# A helical minibinder against 5-hydroxyisourate hydrolase

Target, 5-hydroxyisourate hydrolase: MKKTASLLMLTTLAFAPAAFSAPAGTLSVHILDQQTGMPPSDVTVTLEKQQQDKWTPIASGKTDHDGRIKSLYPEDQDMQPGVYKVAFKTADYFHGKKLDSFFPEIPVLFTVTRTNEKLHIPLLLSQYGYSTYKGS

Starting binder, 67 residues: GAEEFFQVLFSEEAMEKMLEELFRKHDEAHETGSPKAIREFKKALANYQMMERMKQALEMMERLRQQ

The site on the target comprised strand residues H30, L32, R68 and P122 to L124, together with loop residues Q34, G37, P39, D66 and S131 to Y133. The binder faced it with its second and third helices. Every structure and effect described here was computed, and none was confirmed by experiment.

## L19K+E52R

Binder L19 lay against target L124, S131, T132 and Y133, while E52 hydrogen-bonded to target Q34. The predicted verdict on L19K+E52R was unfavorable. No reliable bound arrangement emerged. Burying a lysine's charge was probably costly, although reversing the charge at 52 may have contributed.

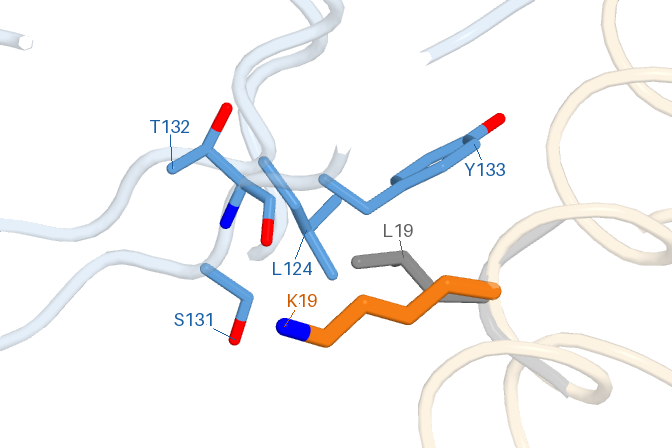
L19K laid onto the earlier pose beside target L124 and S131 to Y133, with the old side chain gray, the new one orange and target residues blue. In every panel, a dashed line is a polar contact in that particular model; only those that persist from model to model count as bonds in the text.

## H30E+Y48F

Binder H30 hydrogen-bonded to target D66, and Y48 touched target L124 while hydrogen-bonding to S131. With H30E+Y48F, predicted association was on par with the best design so far, still the starting binder. E30 brought a like charge near D66, and F48 kept only the L124 contact. Neither hydrogen bond appeared essential.

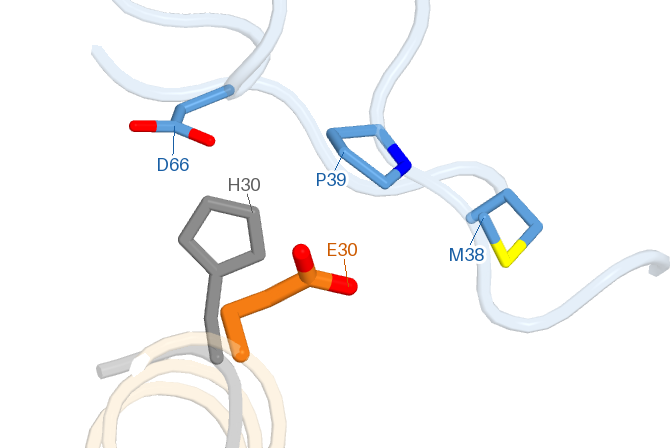
H30E near target M38, P39 and D66.

## L19W+F23M

Binder L19 adjoined target L124 and S131 to Y133, and F23 nestled among target H30, L32, P122, L123, L124 and Y133. The L19W+F23M variant was predicted to bind more weakly than the starting design. It could not be placed with confidence. Both new residues were hydrophobic, suggesting that shape mattered too: tryptophan may have been too bulky, or methionine a poor replacement for a flat ring.

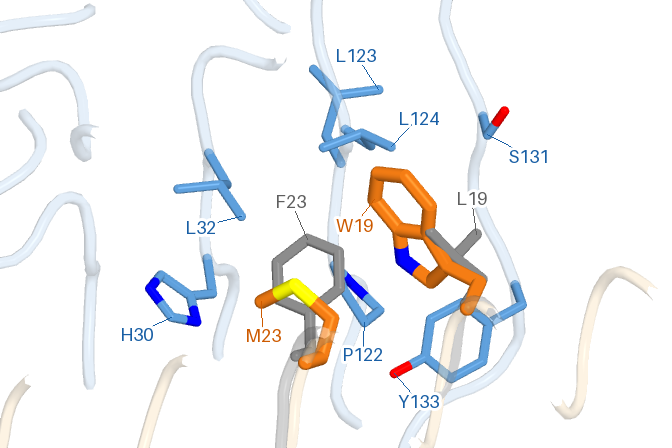
L19W+F23M laid onto the earlier pose among target H30, L32, P122 to L124, S131 and Y133.

## E16Y+E20K

Binder E16 and E20 both rested against target Y133. The E16Y+E20K variant was expected to associate about as readily as the starting design. Y16 and K20 both kept that contact, which therefore seemed not to depend on a negative charge.

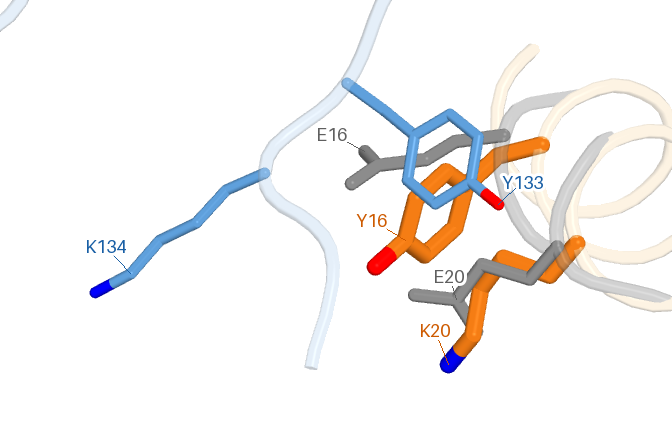
E16Y+E20K beside target Y133 and K134.

## E20K+H26Y

Binder E20 touched target Y133, and H26 lay against target L32 and P39. Introducing E20K+H26Y greatly improved predicted binding, and this became the best design so far.

K20 stayed against Y133. Y26 kept the histidine's partners, reached target H30 and D66, and hydrogen-bonded to D66, while binder Q49 lost its packing against target Q34. Tyrosine plausibly suited this spot because its ring covered nonpolar surface and its hydroxyl could reach a carboxylate. E20K had appeared in a neutral pair, which pointed toward H26Y, but neither was tested alone.

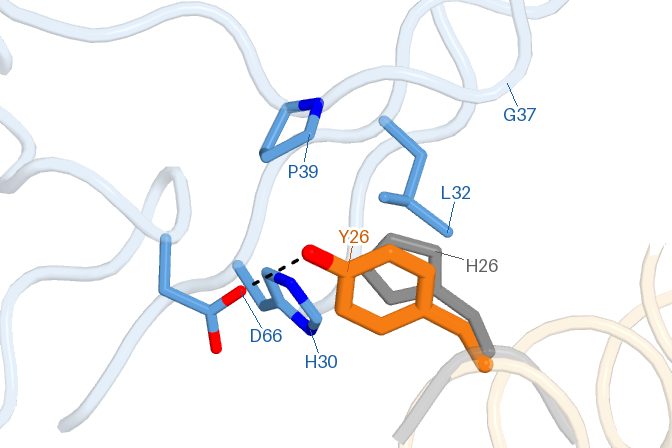
H26Y among target H30, L32, G37, P39 and D66.

## K20M+F23L

Binder K20 leaned on target Y133, and F23 filled the patch around target L32 and P122 to L124. For K20M+F23L, the computed verdict was strongly unfavorable against the best design so far. No dependable complex was obtained. Leucine may have underfilled the space the ring had occupied, though a contribution from K20M could not be excluded.

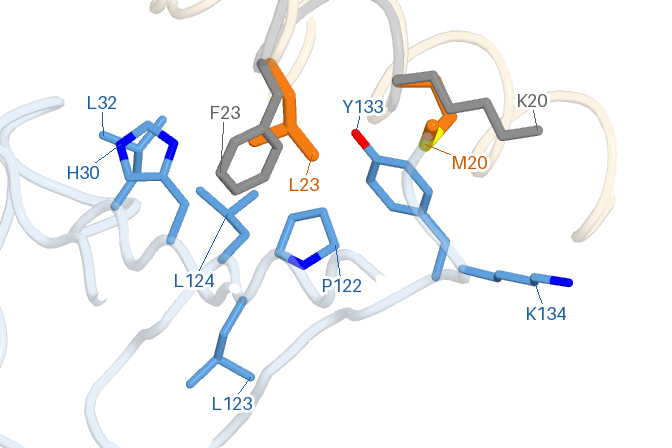
K20M+F23L laid onto the earlier pose near target H30, L32, P122 to L124, Y133 and K134.

## F23Y+L45Y

Binder F23 occupied that same largely nonpolar patch, and L45 touched target Q34. With F23Y+L45Y, predicted association was heavily disfavored relative to the best design so far. The binder's placement was uncertain. An aromatic ring at 23 may not have sufficed if its added hydroxyl lacked room or a partner, but the larger residue at 45 could also have been responsible.

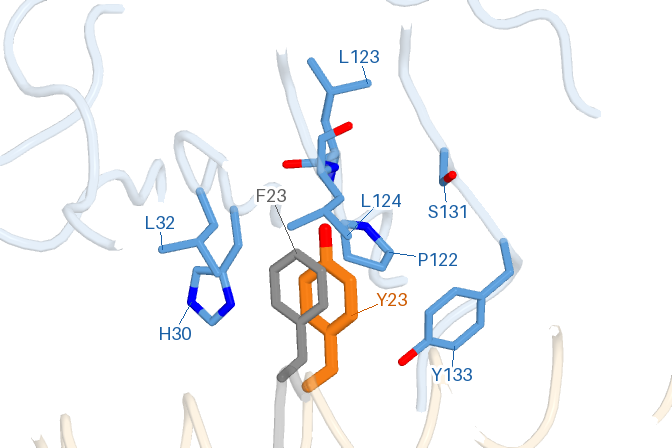
F23Y among target H30, L32, P122 to L124, S131 and Y133.

## K20F+D27W

Binder K20 contacted target Y133, and D27 formed a salt bridge with target R68. The K20F+D27W variant was predicted to bind far more weakly than the best design so far. It yielded no trustworthy pose. Replacing arginine's charged partner with a bulky neutral ring was a likely cause, although K20F was not examined separately.

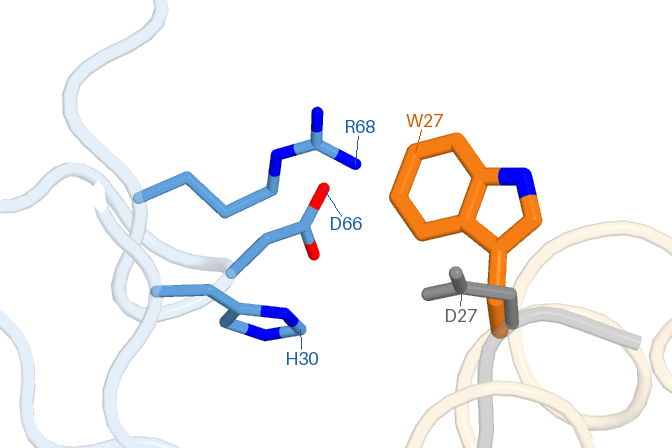
D27W near target H30, D66 and R68.

## H30E+L58F

Binder H30 hydrogen-bonded to target D66, whereas L58 made no steady target contact. The H30E+L58F variant was expected to associate about as readily as the best design so far. E30 touched D66 despite their shared charge, F58 stayed off the interface, and binder F41 regained a contact with target L32. Exposure to water may have softened the repulsion.

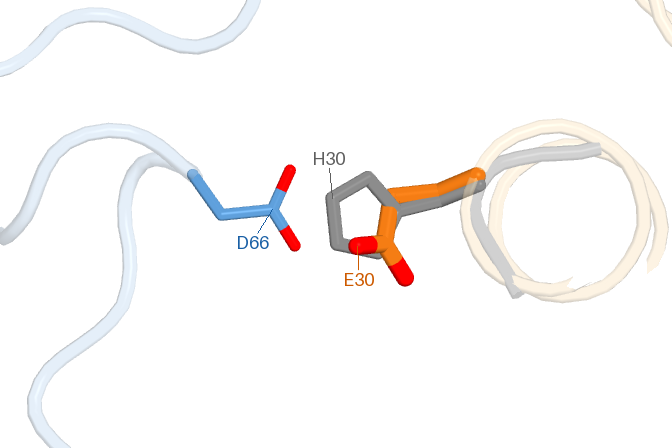
H30E beside target D66.

## D27Y+H30K

Binder D27 was paired with target R68, and binder H30 with target D66. Introducing D27Y+H30K severely impaired predicted binding relative to the best design so far.

Y27 gave up the salt bridge, instead lying against target H30 and hydrogen-bonding to it and to target H120. K30 touched D66 without forming a salt bridge. Binder F23 lost contact with target H30, and Y26 with target P39. The new hydrogen bonds apparently did not make up for the lost ion pair and disturbed packing.

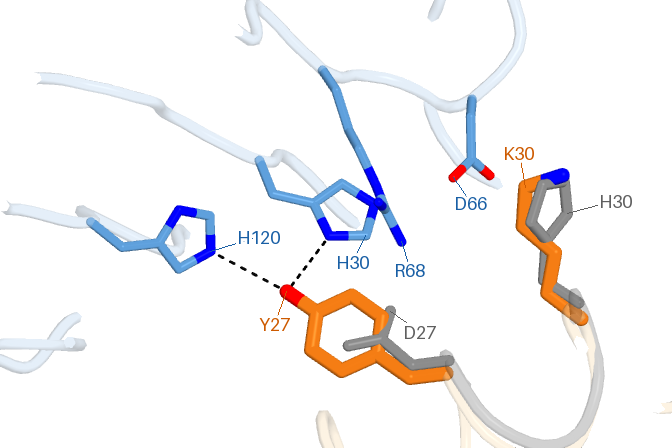
D27Y+H30K near target H30, D66, R68 and H120.

## L22V+Q49N

Binder L22 rested on target L124, and Q49 hydrogen-bonded to the backbone of target Q34 and Q35. The predicted verdict on L22V+Q49N was favorable, and the pair joined E20K+H26Y in the best design so far.

V22 only grazed target L32, while binder L45 gained contact with L124. N49 lay against Q34 and hydrogen-bonded to both its backbone and its side chain. The shorter amide may have fitted this loop better, or the smaller valine may have let L45 settle inward; their contributions could not be separated.

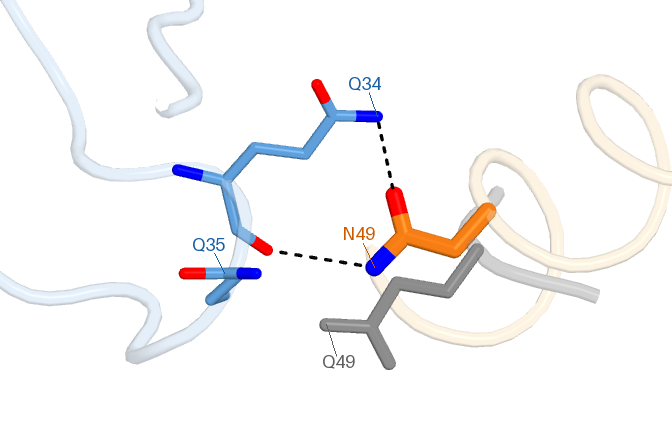
Q49N beside target Q34 and Q35.

## Q7R+F41Y

Binder Q7, in the first helix, had no steady target contact, and F41 lay against target G37. With Q7R+F41Y, predicted association matched that of the new best design. R7 remained off the interface, while Y41 kept the G37 contact and added a hydrogen bond to its backbone. That bond may merely have replaced one with water.

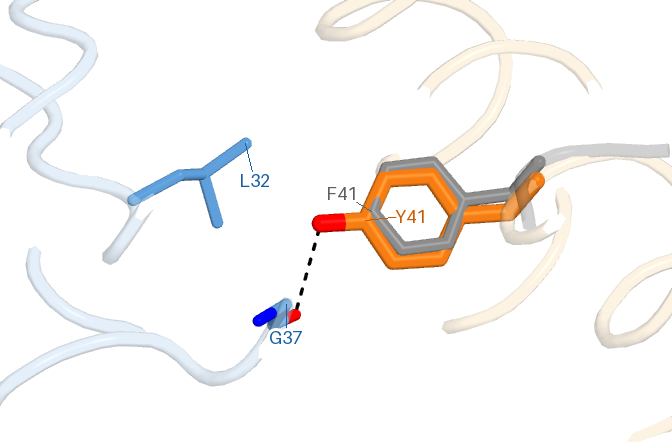
F41Y near target L32 and G37.

## H30E+R65K

Binder H30 now only brushed target D66, and R65 had no steady target contact. The H30E+R65K variant was predicted to bind about as strongly as the best design so far. E30 again touched the like-charged D66, and K65 stayed clear of the target. Position 30 seemed peripheral enough to tolerate the mismatch.

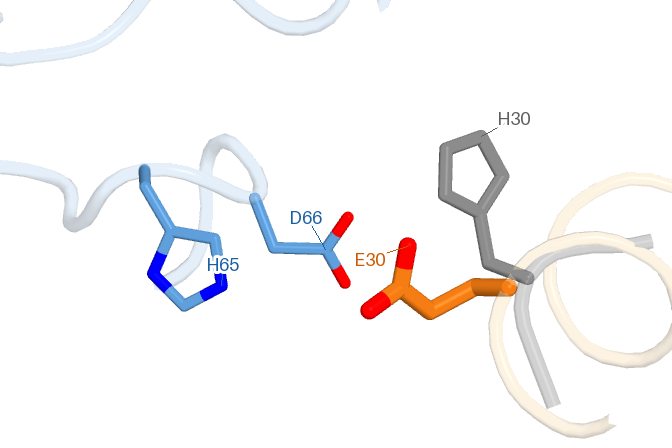
H30E near target H65 and D66.

## E16F+D27K

Binder E16 touched target Y133, and D27 held the salt bridge to target R68. The E16F+D27K variant was expected to associate less readily than the best design so far. F16 kept the Y133 contact, but K27 found no steady partner. Since an aromatic residue at 16 had been tolerated earlier, the lost salt bridge was the likelier cause, consistent with both other replacements of D27.

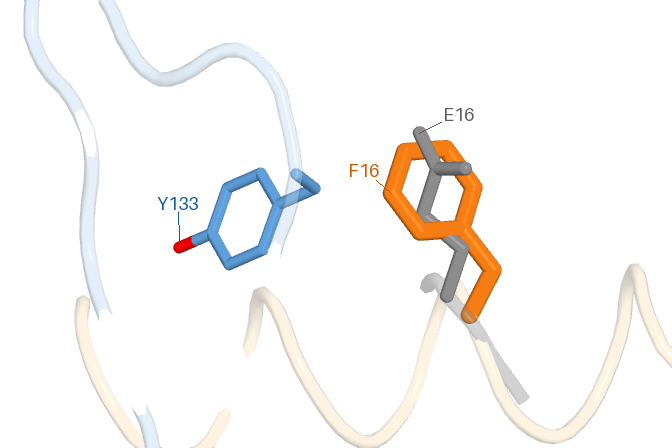
E16F beside target Y133.

## F41Y+E62M

Binder F41 sat against target G37, while E62 made no steady target contact. Introducing F41Y+E62M left predicted binding essentially level with the best design so far. Y41 again hydrogen-bonded to the G37 backbone, and M62 did not engage the target. The extra bond seemed to add little.

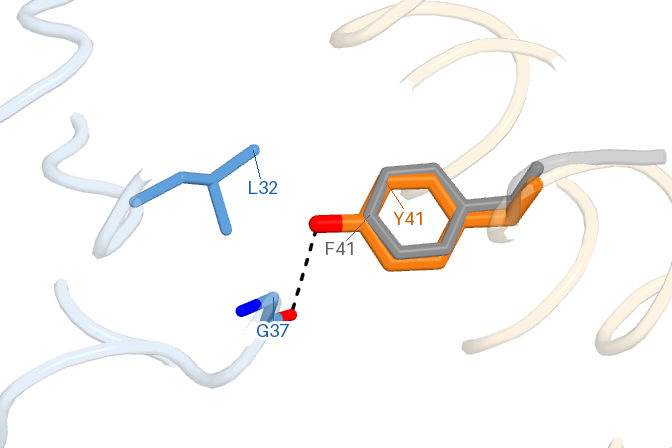
F41Y beside target L32 and G37.

## E16Q+F41Y

Binder E16 contacted target Y133, and F41 contacted target G37. For E16Q+F41Y, the computed verdict was neutral against the best design so far. Q16 preserved the Y133 contact, and Y41 once more reached the G37 backbone. Both positions appeared accommodating, with little to gain from these substitutions.

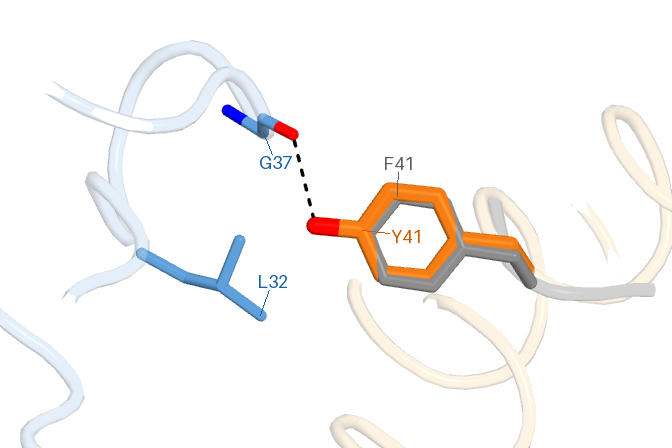
F41Y alongside target L32 and G37.

## What the target favored

The best design overall carried E20K+H26Y+L22V+Q49N. It had a confidently modelled interface and was predicted to bind far better than the starting binder.

Final sequence: GAEEFFQVLFSEEAMEKMLKEVFRKYDEAHETGSPKAIREFKKALANYNMMERMKQALEMMERLRQQ

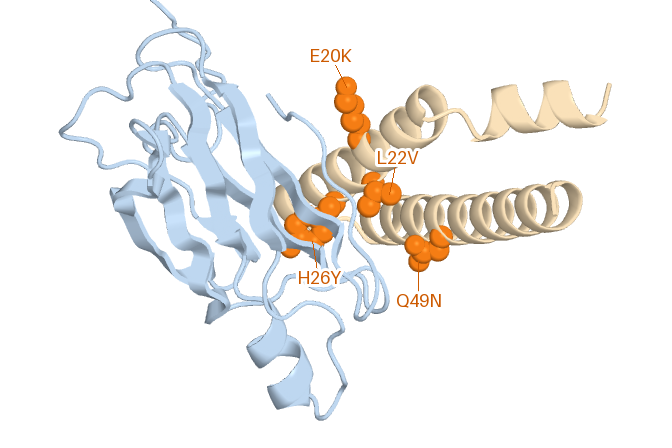
The whole final complex, with the target pale blue, the binder pale orange and the side chains that differ from the start as orange spheres.

The predictions favored a closely fitted nonpolar center, with binder L19 against target L124 and S131 to Y133, and F23 among target H30, L32, P122 to L124 and Y133. Around it they favored aspartate at 27 for target R68 and tyrosine at 26, spanning target L32 and P39 to reach D66. Lysine at 20 accompanied that tyrosine, and a small valine at 22 was favored together with asparagine at 49, whose amide bonded to target Q34. Binder L45 and Y48 completed the cover over target L124, and E52 supplied another bond to Q34.

The margins were more permissive in the models. Binder position 16 accepted tyrosine or glutamine, 30 accepted glutamate, and 41 and 48 took either phenylalanine or tyrosine. An added hydrogen bond did not by itself ensure a predicted gain, and variants with changes away from the interface made no headway.

The predictions argued most consistently against charge or extra bulk at 19, replacing the phenylalanine at 23, and removing the acid at 27. Every variant that did so fared worse, although each also carried a second substitution.